The target is a sulfurtransferase TusA family protein from Thiohalophilus sp.

Target sequence: MSDTNKVIDARDTFCPGPLMELITHMKQAEVGETLELLSTDEGSGNDVPEWVNKVGHELVSSEKIDGVWHIFIRKMK

Starting antibody Fv, numbered sequentially along each chain: VH: EVQLQQSGPELVKPGASVKISCKASGYVFKNSVLNWVKQSPEKSLEWIGEMLPLFEFATYNQNFKAKATLTVDQSSSTAYMQLKSLTSEDSAVYYCARWSSLKYDGRPIQEVVWGTGTTVTVSS VL: DIQMTQSPASLSASVGATVTITCRTSENIGNELAWYQQRQGKSPQLLVYAASYLADGVPSRFSGSGSGTQYSLKINSLQSEDVARYYCQHLVLFSSTFGGGTQLEIK

Modelled complex:
């Protein structure tokens, strides 16, 4: 399993920006790699987990800290 | 010069299928969400679904899951919607609409650009 | 799904008047609201995004406001070219809803 954690800073964008940034980086990532998405868009707390589950990646964790979503996703395929 | 060119009007019989195209001209397709919308003769708007072209990922309104299929051709920057088992209730104008989020001069912005529309008429 | 109740369904006003169109939502949608103008025979065009931001090229006599479950589009100094149908939309991923529309006419 890859230990590489890339931080995707999508703060200060509106929907659909944060998810589009995540998808772009996921296409470049290796299977097993963990990515961290940062978002200030309220909807990311629902939209990102929904996409992750639908496509079959792993939602490692999701927390909102001081108005910022911190969402960790592991590429499974 | 942001424009979404849709295919021309369709006159079809009940039970048939149609496939509507939506071509983006001079534009990078991949960082957008493509929405599909039905406008009834009474002018109501219904969201049909969305396509995330970069991942070829579609989500549908429950009411359209059995009716519509969304696809894309990345190489031609063209999205498609197929409507099947047509009835008179499907007679409408159908739009694609590109939704994107950008930063401009340090500020977040959104853009939504609608296609030219495709009239579908289902006649007995 | 979010219900979007737009009012009035139709509206008639004189050139120079100020008019307000409202959109009420069944739950708090924050800033996830857009307004569109559709002139007869044309595709809709974005007027307002994120509840209150004017789209590029939209005249400053248009403004959007609101939060929570109530949103408004205001047109100051109404012009004859403002004859159109107006819609609000809950603009969000994976699910979306439009208001019923408002037909604006000039007296």
């Amino acid at each position: 399993m890859s230990d590489t954690n890339k931080v995707i800073d999508a703060r200060d964008t509106f929907c659909p920006g944060p998810l589009m940034e995540l998808i772009t980086h996921m296409k470049q990532a290796e299977v097993g790699e963990t990515l961290e998405l940062l978002s200030t868009d309220e909807g990311s707390g629902n939209d990102v987990p929904e996409w992750v589950n639908k496509v079959g990646h792993e939602l490692v964790s999701s927390e909102k800290i001081d108005g910022v979503w911190h969402i960790f996703i592991r590429k499974m395929k | 010069e942001v424009q979404l060119q849709q295919s021309g009007p369709e006159l079809v019989k009940p039970g048939a299928s149609v496939k509507i195209s939506c071509k983006a001209s001079g534009y990078v397709f991949k960082n957008s969400v493509l929405n599909w919308v039905k406008q009834s003769p009474e002018k109501s708007l219904e969201w049909i679904g969305e396509m995330l072209p970069l991942f070829e990922f579609a989500t549908y309104n429950q009411n359209f899951k059995a009716k519509a299929t969304l696809t894309v051709d990345q190489s031609s920057s063209t999205a498609y919607m197929q409507l099947k088992s047509l009835t008179s209730e499907d007679s409408a104008v159908y739009y694609c609409a590109r939704w994107s989020s950008l930063k401009y001069d340090g500020r977040p912005i959104q853009e939504v650009v609608w296609g030219t529309g495709t009239t579908v008429t289902v006649s007995s | 799904d979010i219900q979007m109740t737009q009012s009035p369904a139709s509206l008639s006003a004189s050139v120079g008047a100020t008019v307000t169109i409202t959109c009420r939502t069944s739950e708090n949608i924050g800033n996830e609201l857009a307004w569109y103008q559709q002139r007869q025979g044309k595709s809709p065009q974005l007027l307002v995004y994120a509840a209150s931001y004017l789209a590029d090229g939209v005249p400053s006599r248009f403004s959007g406001s609101g939060s929570g479950t109530q949103y408004s589009l205001k047109i100051n100094s109404l012009q004859s070219e403002d004859v159109a149908r107006y819609y609000c939309q809950h603009l969000v991923l994976f699910s979306s809803t439009f208001g019923g529309g408002t037909q604006l006419e000039i007296k």

All structures and binding effects here were computed, and none has been checked by experiment.

## Trial 1

The first change was heavy Phe55Arg/Trp99Gln. Phe55, in CDR-H2, had rested against target Ile23, Trp51 and Val55, and Trp99, in CDR-H3, against target Cys15 and Pro16. In the model, the pair appeared to leave the antibody worse at binding than the starting design. The variant could not be placed reliably. Losing two aromatic surfaces at once may have cost too much, but neither change could be blamed individually.

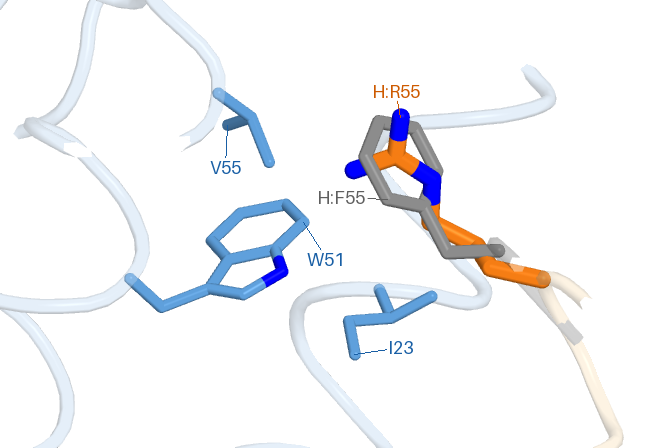
Heavy Phe55Arg beside target Ile23, Trp51 and Val55, with the old side chain gray, the new one orange and the target blue. Dashes in these pictures mark polar contacts in a single prediction; the text follows the consensus of the predictions, so the two can differ.

## Trial 2

Heavy Phe57Tyr/Pro108Leu altered a CDR-H2 ring lying on target Lys54 and Val55 and a CDR-H3 proline touching target Asp12 and Phe14. Bearing these substitutions, the antibody was predicted to bind less strongly, so the starting design stayed. No dependable binding geometry emerged, leaving no contacts to explain the loss.

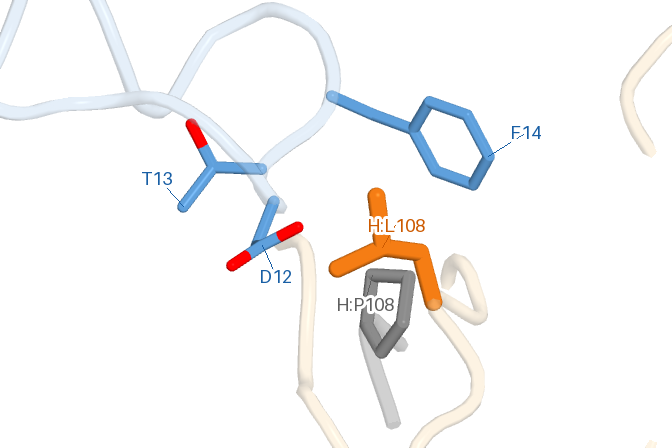
Heavy Pro108Leu with target Asp12, Thr13 and Phe14.

## Trial 3

Heavy Phe55Asp put a small acid in place of the ring that touched target Ile23, Trp51 and Val55. The prediction classed it as strongly affinity-enhancing, and it became the best design so far.

Asp55 gave up Val55 but still touched Ile23 and gained a hydrogen bond to Trp51. Heavy Ser101 also settled against target Phe14. A tryptophan's ring NH is a hydrogen bond donor, so this otherwise greasy patch probably rewarded a well-placed acceptor more than bulk.

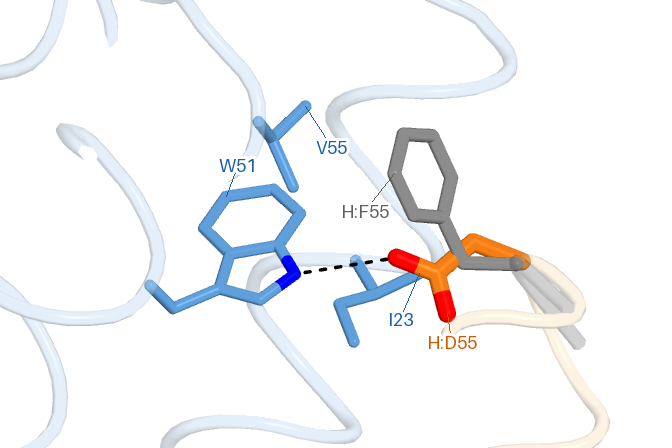
Heavy Phe55Asp with target Ile23, Trp51 and Val55.

## Trial 4

Next came heavy Ser101Thr/Pro108Lys. Ser101 had touched target Phe14 and hydrogen-bonded to its backbone, while Pro108 lay along target Asp12, Thr13 and Phe14. The pair made for a worse predicted binder and was dropped.

Thr101 kept the hydrogen bond, but neither new side chain packed against Phe14. Heavy Lys103 also lost its contact with target Thr13 and its hydrogen bond to the backbone of target Arg11, suggesting a looser hold on this whole loop.

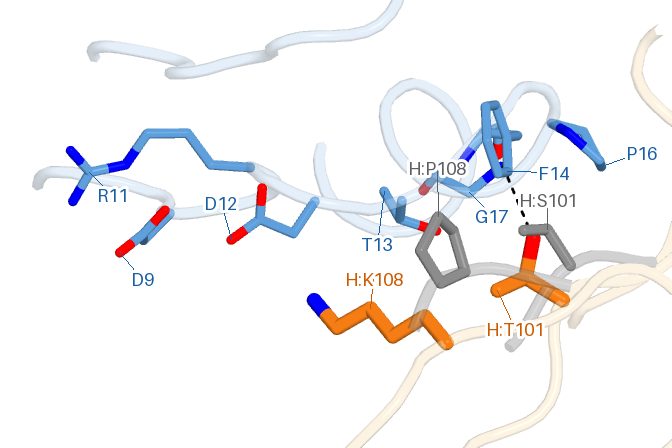
Heavy Ser101Thr/Pro108Lys near target Arg11, Asp12, Thr13 and Phe14.

## Trial 5

Light Leu93Lys changed a CDR-L3 residue nestled among target Cys15, Pro16, Leu19 and Asp47. According to the prediction, the variant bound far worse than the best design so far. Its placement was uncertain, but a likely reason was the cost of burying a charge in a mostly nonpolar site, even with Asp47 nearby.

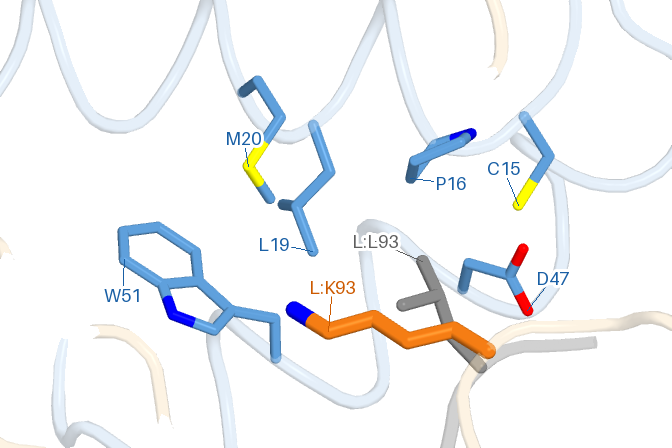
Light Leu93Lys laid onto the earlier design's pose, near target Cys15, Pro16, Leu19 and Asp47.

## Trial 6

Heavy Phe57Tyr, now alone, added a hydroxyl to the ring on target Lys54 and Val55. In the model, it left binding about the same, and it was not kept. Tyr57 touched the same residues, so the hydroxyl apparently added little. This cast suspicion on heavy Pro108Leu in trial 2, although that background was different.

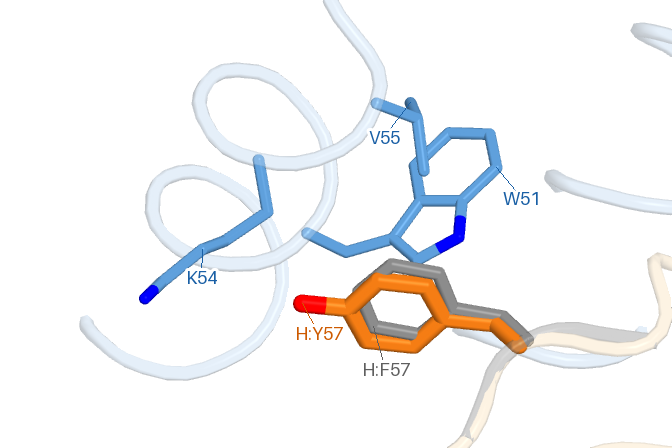
Heavy Phe57Tyr with target Trp51, Lys54 and Val55.

## Trial 7

Heavy Asn31Gly/Phe57His changed the same ring along with a CDR-H1 asparagine that only grazed target Met20 and Thr24. With both substitutions, the antibody was expected to bind much less strongly. There was no trustworthy complex to inspect. Glycine may have loosened its loop, or the more polar histidine may have suited target Lys54 and Val55 poorly.

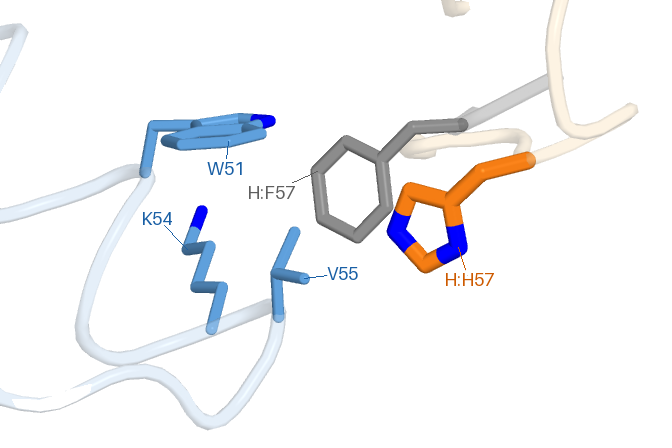
Heavy Phe57His superimposed on the earlier design's pose, with target Trp51, Lys54 and Val55.

## Trial 8

Heavy Phe57Val/Trp99Leu swapped two aromatics for smaller aliphatic residues. Phe57 had covered target Lys54 and Val55, and Trp99 target Cys15 and Pro16. The pair was computed to be affinity-enhancing and joined heavy Asp55 in the best design so far.

Val57 kept only Lys54, and Leu99 only Pro16. Elsewhere, the backbone of heavy Ala58 gained a hydrogen bond to target Lys54. Light Glu32 gained one to the backbone of target Gly43, while coming close to the like charge of target Asp41. Heavy Ser101 stopped packing against target Phe14, and heavy Lys103 let go of target Arg11 and Asp12. The smaller side chains may have let the antibody reseat itself, though their contributions could not be separated.

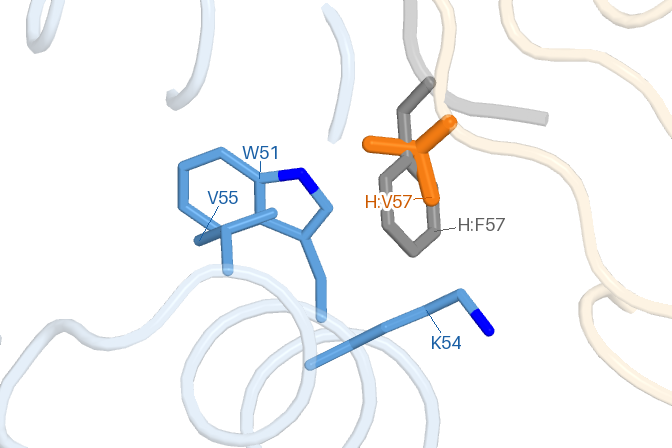
Heavy Phe57Val with target Trp51, Lys54 and Val55.

## Trial 9

This trial combined heavy Leu52Ile/light Glu32Asn. Leu52 had leaned on target Met20, and Glu32, in CDR-L1, had bonded to the backbone of target Gly43 while sitting near target Asp41. The changes made for a better predicted binder, and both were carried forward.

Ile52 still touched Met20. Asn32 kept the Gly43 bond and added one to Asp41, and the backbone of light Leu93 gained one to target Asp47. Replacing repulsion between acids with a hydrogen bond was the most plausible explanation, but Asn32 was not tested alone.

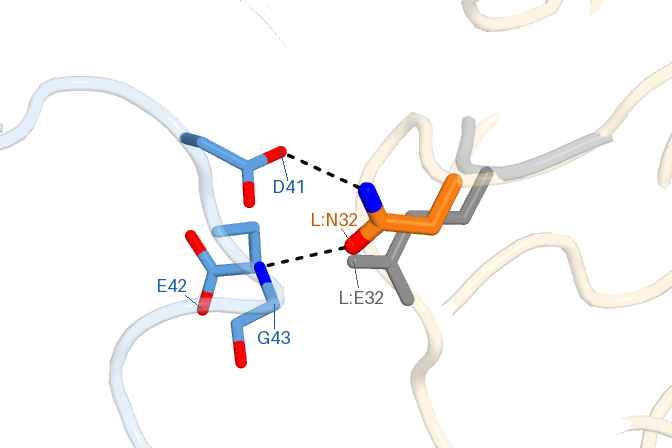
Light Glu32Asn with target Asp41, Glu42 and Gly43.

## Trial 10

The changes were heavy Leu54Ile/light Gly30Ser. Leu54 had packed against target Met20 and Ile23, with its backbone bonded to target Lys27, while Gly30 scarcely reached target Glu42. The variant was predicted to bind worse than the best design so far.

Ile54 traded Met20 for packing against Lys27, and Ser30 made fuller contact with Glu42. However, light Asn32 and Leu93 lost their hydrogen bonds to the target, which probably outweighed the new contacts.

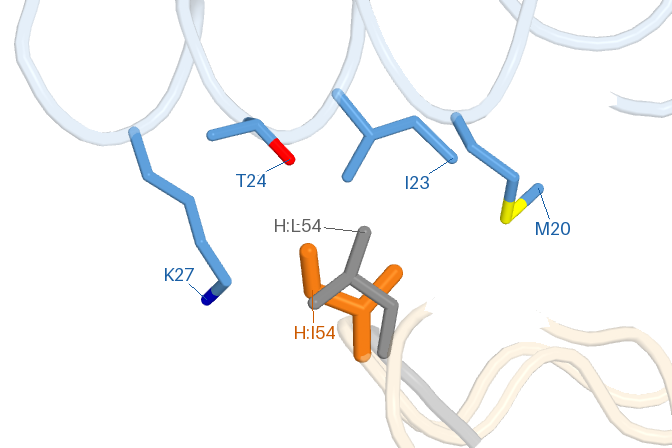
Heavy Leu54Ile with target Met20, Ile23, Thr24 and Lys27.

## Trial 11

Heavy Lys30Phe replaced a CDR-H1 residue that just brushed target Met20. Modelled binding appeared no better or worse, and the lysine stayed. Phe30 made the same marginal contact, so the position was probably too peripheral to matter.

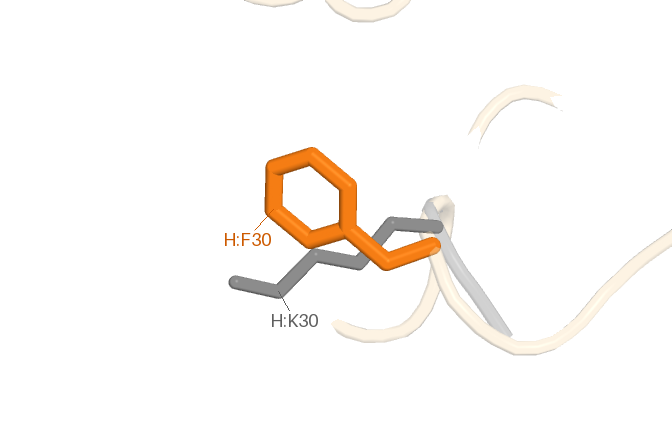
Heavy Lys30Phe, with no target residue near enough to draw.

## Trial 12

Heavy Thr59Arg/Ser100Val changed two residues with only faint contacts, Thr59 to target Lys54 and Ser100 to target Cys15 and Pro16. Bearing both, the antibody bound with essentially unchanged predicted strength, and neither was kept.

Arg59 formed a salt bridge with target Asp47, bonded to its backbone and lay against Lys54, while Val100 hardly reached Pro16. Meanwhile, heavy Ala58 and light Leu93 lost their backbone bonds to target Lys54 and Asp47, and light Tyr53 came off target Phe14. Gains and losses seemed to cancel.

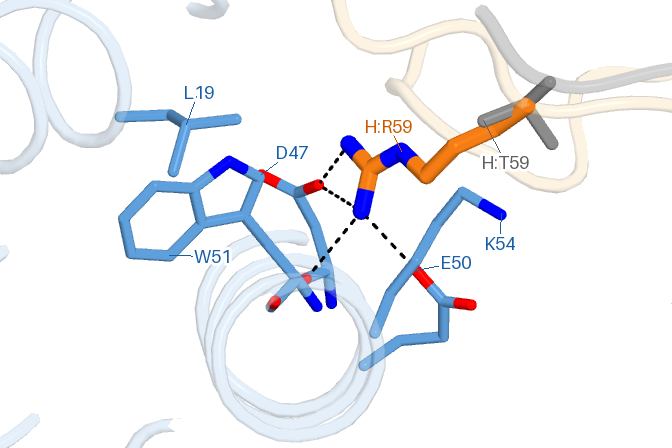
Heavy Thr59Arg with target Leu19, Asp47, Glu50, Trp51 and Lys54.

## Trial 13

Heavy Leu99Phe/light Ile29Val enlarged the residue on target Pro16 and trimmed one that skimmed target Glu42. In the model, this made for a worse binder. Phe99 reached target Cys15 as well as Pro16, but Val29 had no lasting contact and light Leu93 lost its backbone bond to target Asp47. The ring may have crowded the site it shared with Leu93, though Val29 could also have been responsible.

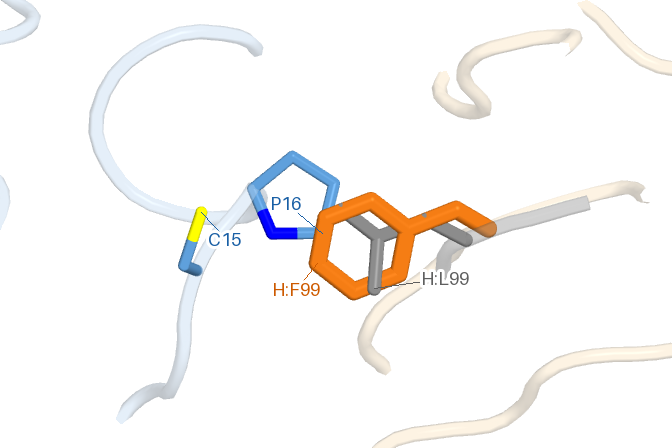
Heavy Leu99Phe with target Cys15 and Pro16.

## Trial 14

Heavy Ser101Thr/Pro108Lys returned on the newer background, where Ser101 bonded to the backbone of target Phe14 and Pro108 touched target Asp12 and Phe14. According to the prediction, the variant bound much like the best design so far, and it was not adopted.

Thr101 bonded to the backbones of target Phe14 and Gly17, and Lys108 moved to target Thr13. The pair may have cost less than in trial 4 because some contacts it broke then, including heavy Lys103 to target Arg11, were already gone.

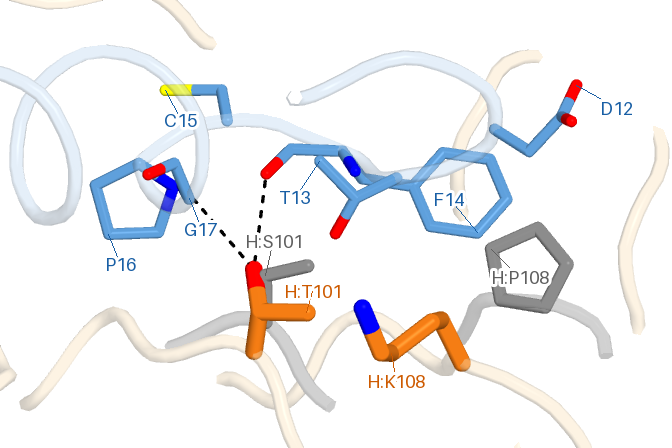
Heavy Ser101Thr/Pro108Lys with target Asp12 through Gly17.

## Trial 15

Heavy Leu54Trp/light Tyr49Met changed the leucine on target Met20 and Ile23 and a framework tyrosine on target Phe14. In the model, the pair appeared to weaken binding. Trp54 touched target Ile23 and Lys27 but lost Met20 and the backbone bond to Lys27, while Met49 still reached Phe14. That suggested a poor fit for tryptophan, without ruling out a cost from removing the tyrosine.

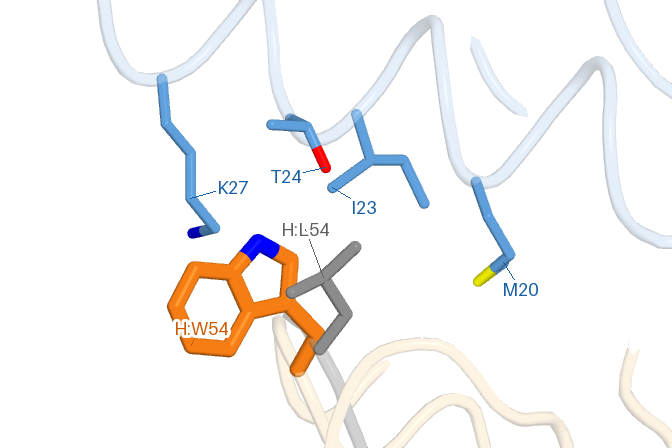
Heavy Leu54Trp with target Met20, Ile23, Thr24 and Lys27.

## What the predictions favored

The overall best design came from trial 9. It carried heavy Leu52Ile/Phe55Asp/Phe57Val/Trp99Leu and light Glu32Asn, had a confidently modelled interface, and was predicted to bind far better than the start.

Final design: VH: EVQLQQSGPELVKPGASVKISCKASGYVFKNSVLNWVKQSPEKSLEWIGEMIPLDEVATYNQNFKAKATLTVDQSSSTAYMQLKSLTSEDSAVYYCARLSSLKYDGRPIQEVVWGTGTTVTVSS VL: DIQMTQSPASLSASVGATVTITCRTSENIGNNLAWYQQRQGKSPQLLVYAASYLADGVPSRFSGSGSGTQYSLKINSLQSEDVARYYCQHLVLFSSTFGGGTQLEIK

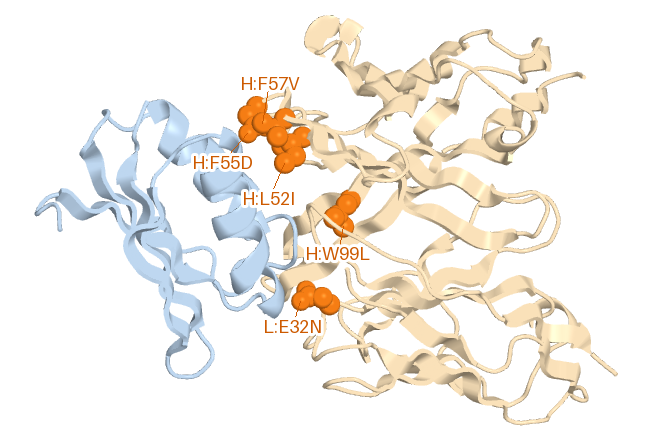
The final complex, with the target pale blue, the antibody pale orange and side chains that differ from the start as orange spheres.

The predictions favored modest aliphatic side chains on the target's nonpolar surface: heavy Val33 and Leu99 on Pro16, heavy Ile52 and Leu54 around Met20 and Ile23, and light Leu93 among Cys15, Pro16 and Leu19. Heavy Val57 and light Phe94 lined the target helix running from Asp47 to Lys54. Target Phe14 was enclosed by heavy Pro108 and Gln110 and light Tyr49, Ala50 and Tyr53, with heavy Ser101 bonded to its backbone.

They also favored small, well-matched polar groups. The clearest was an acceptor for target Trp51, supplied by heavy Asp55, followed by a neutral amide at light 32 for target Asp41 and Gly43.

They argued most directly against a positive charge at light 93. Paired changes also cautioned, less certainly, against aromatic bulk at heavy 99, histidine at heavy 57 and replacing heavy Leu54. New contacts that came with the loss of hydrogen bonds from light Asn32, light Leu93 or heavy Ala58 brought no predicted gain.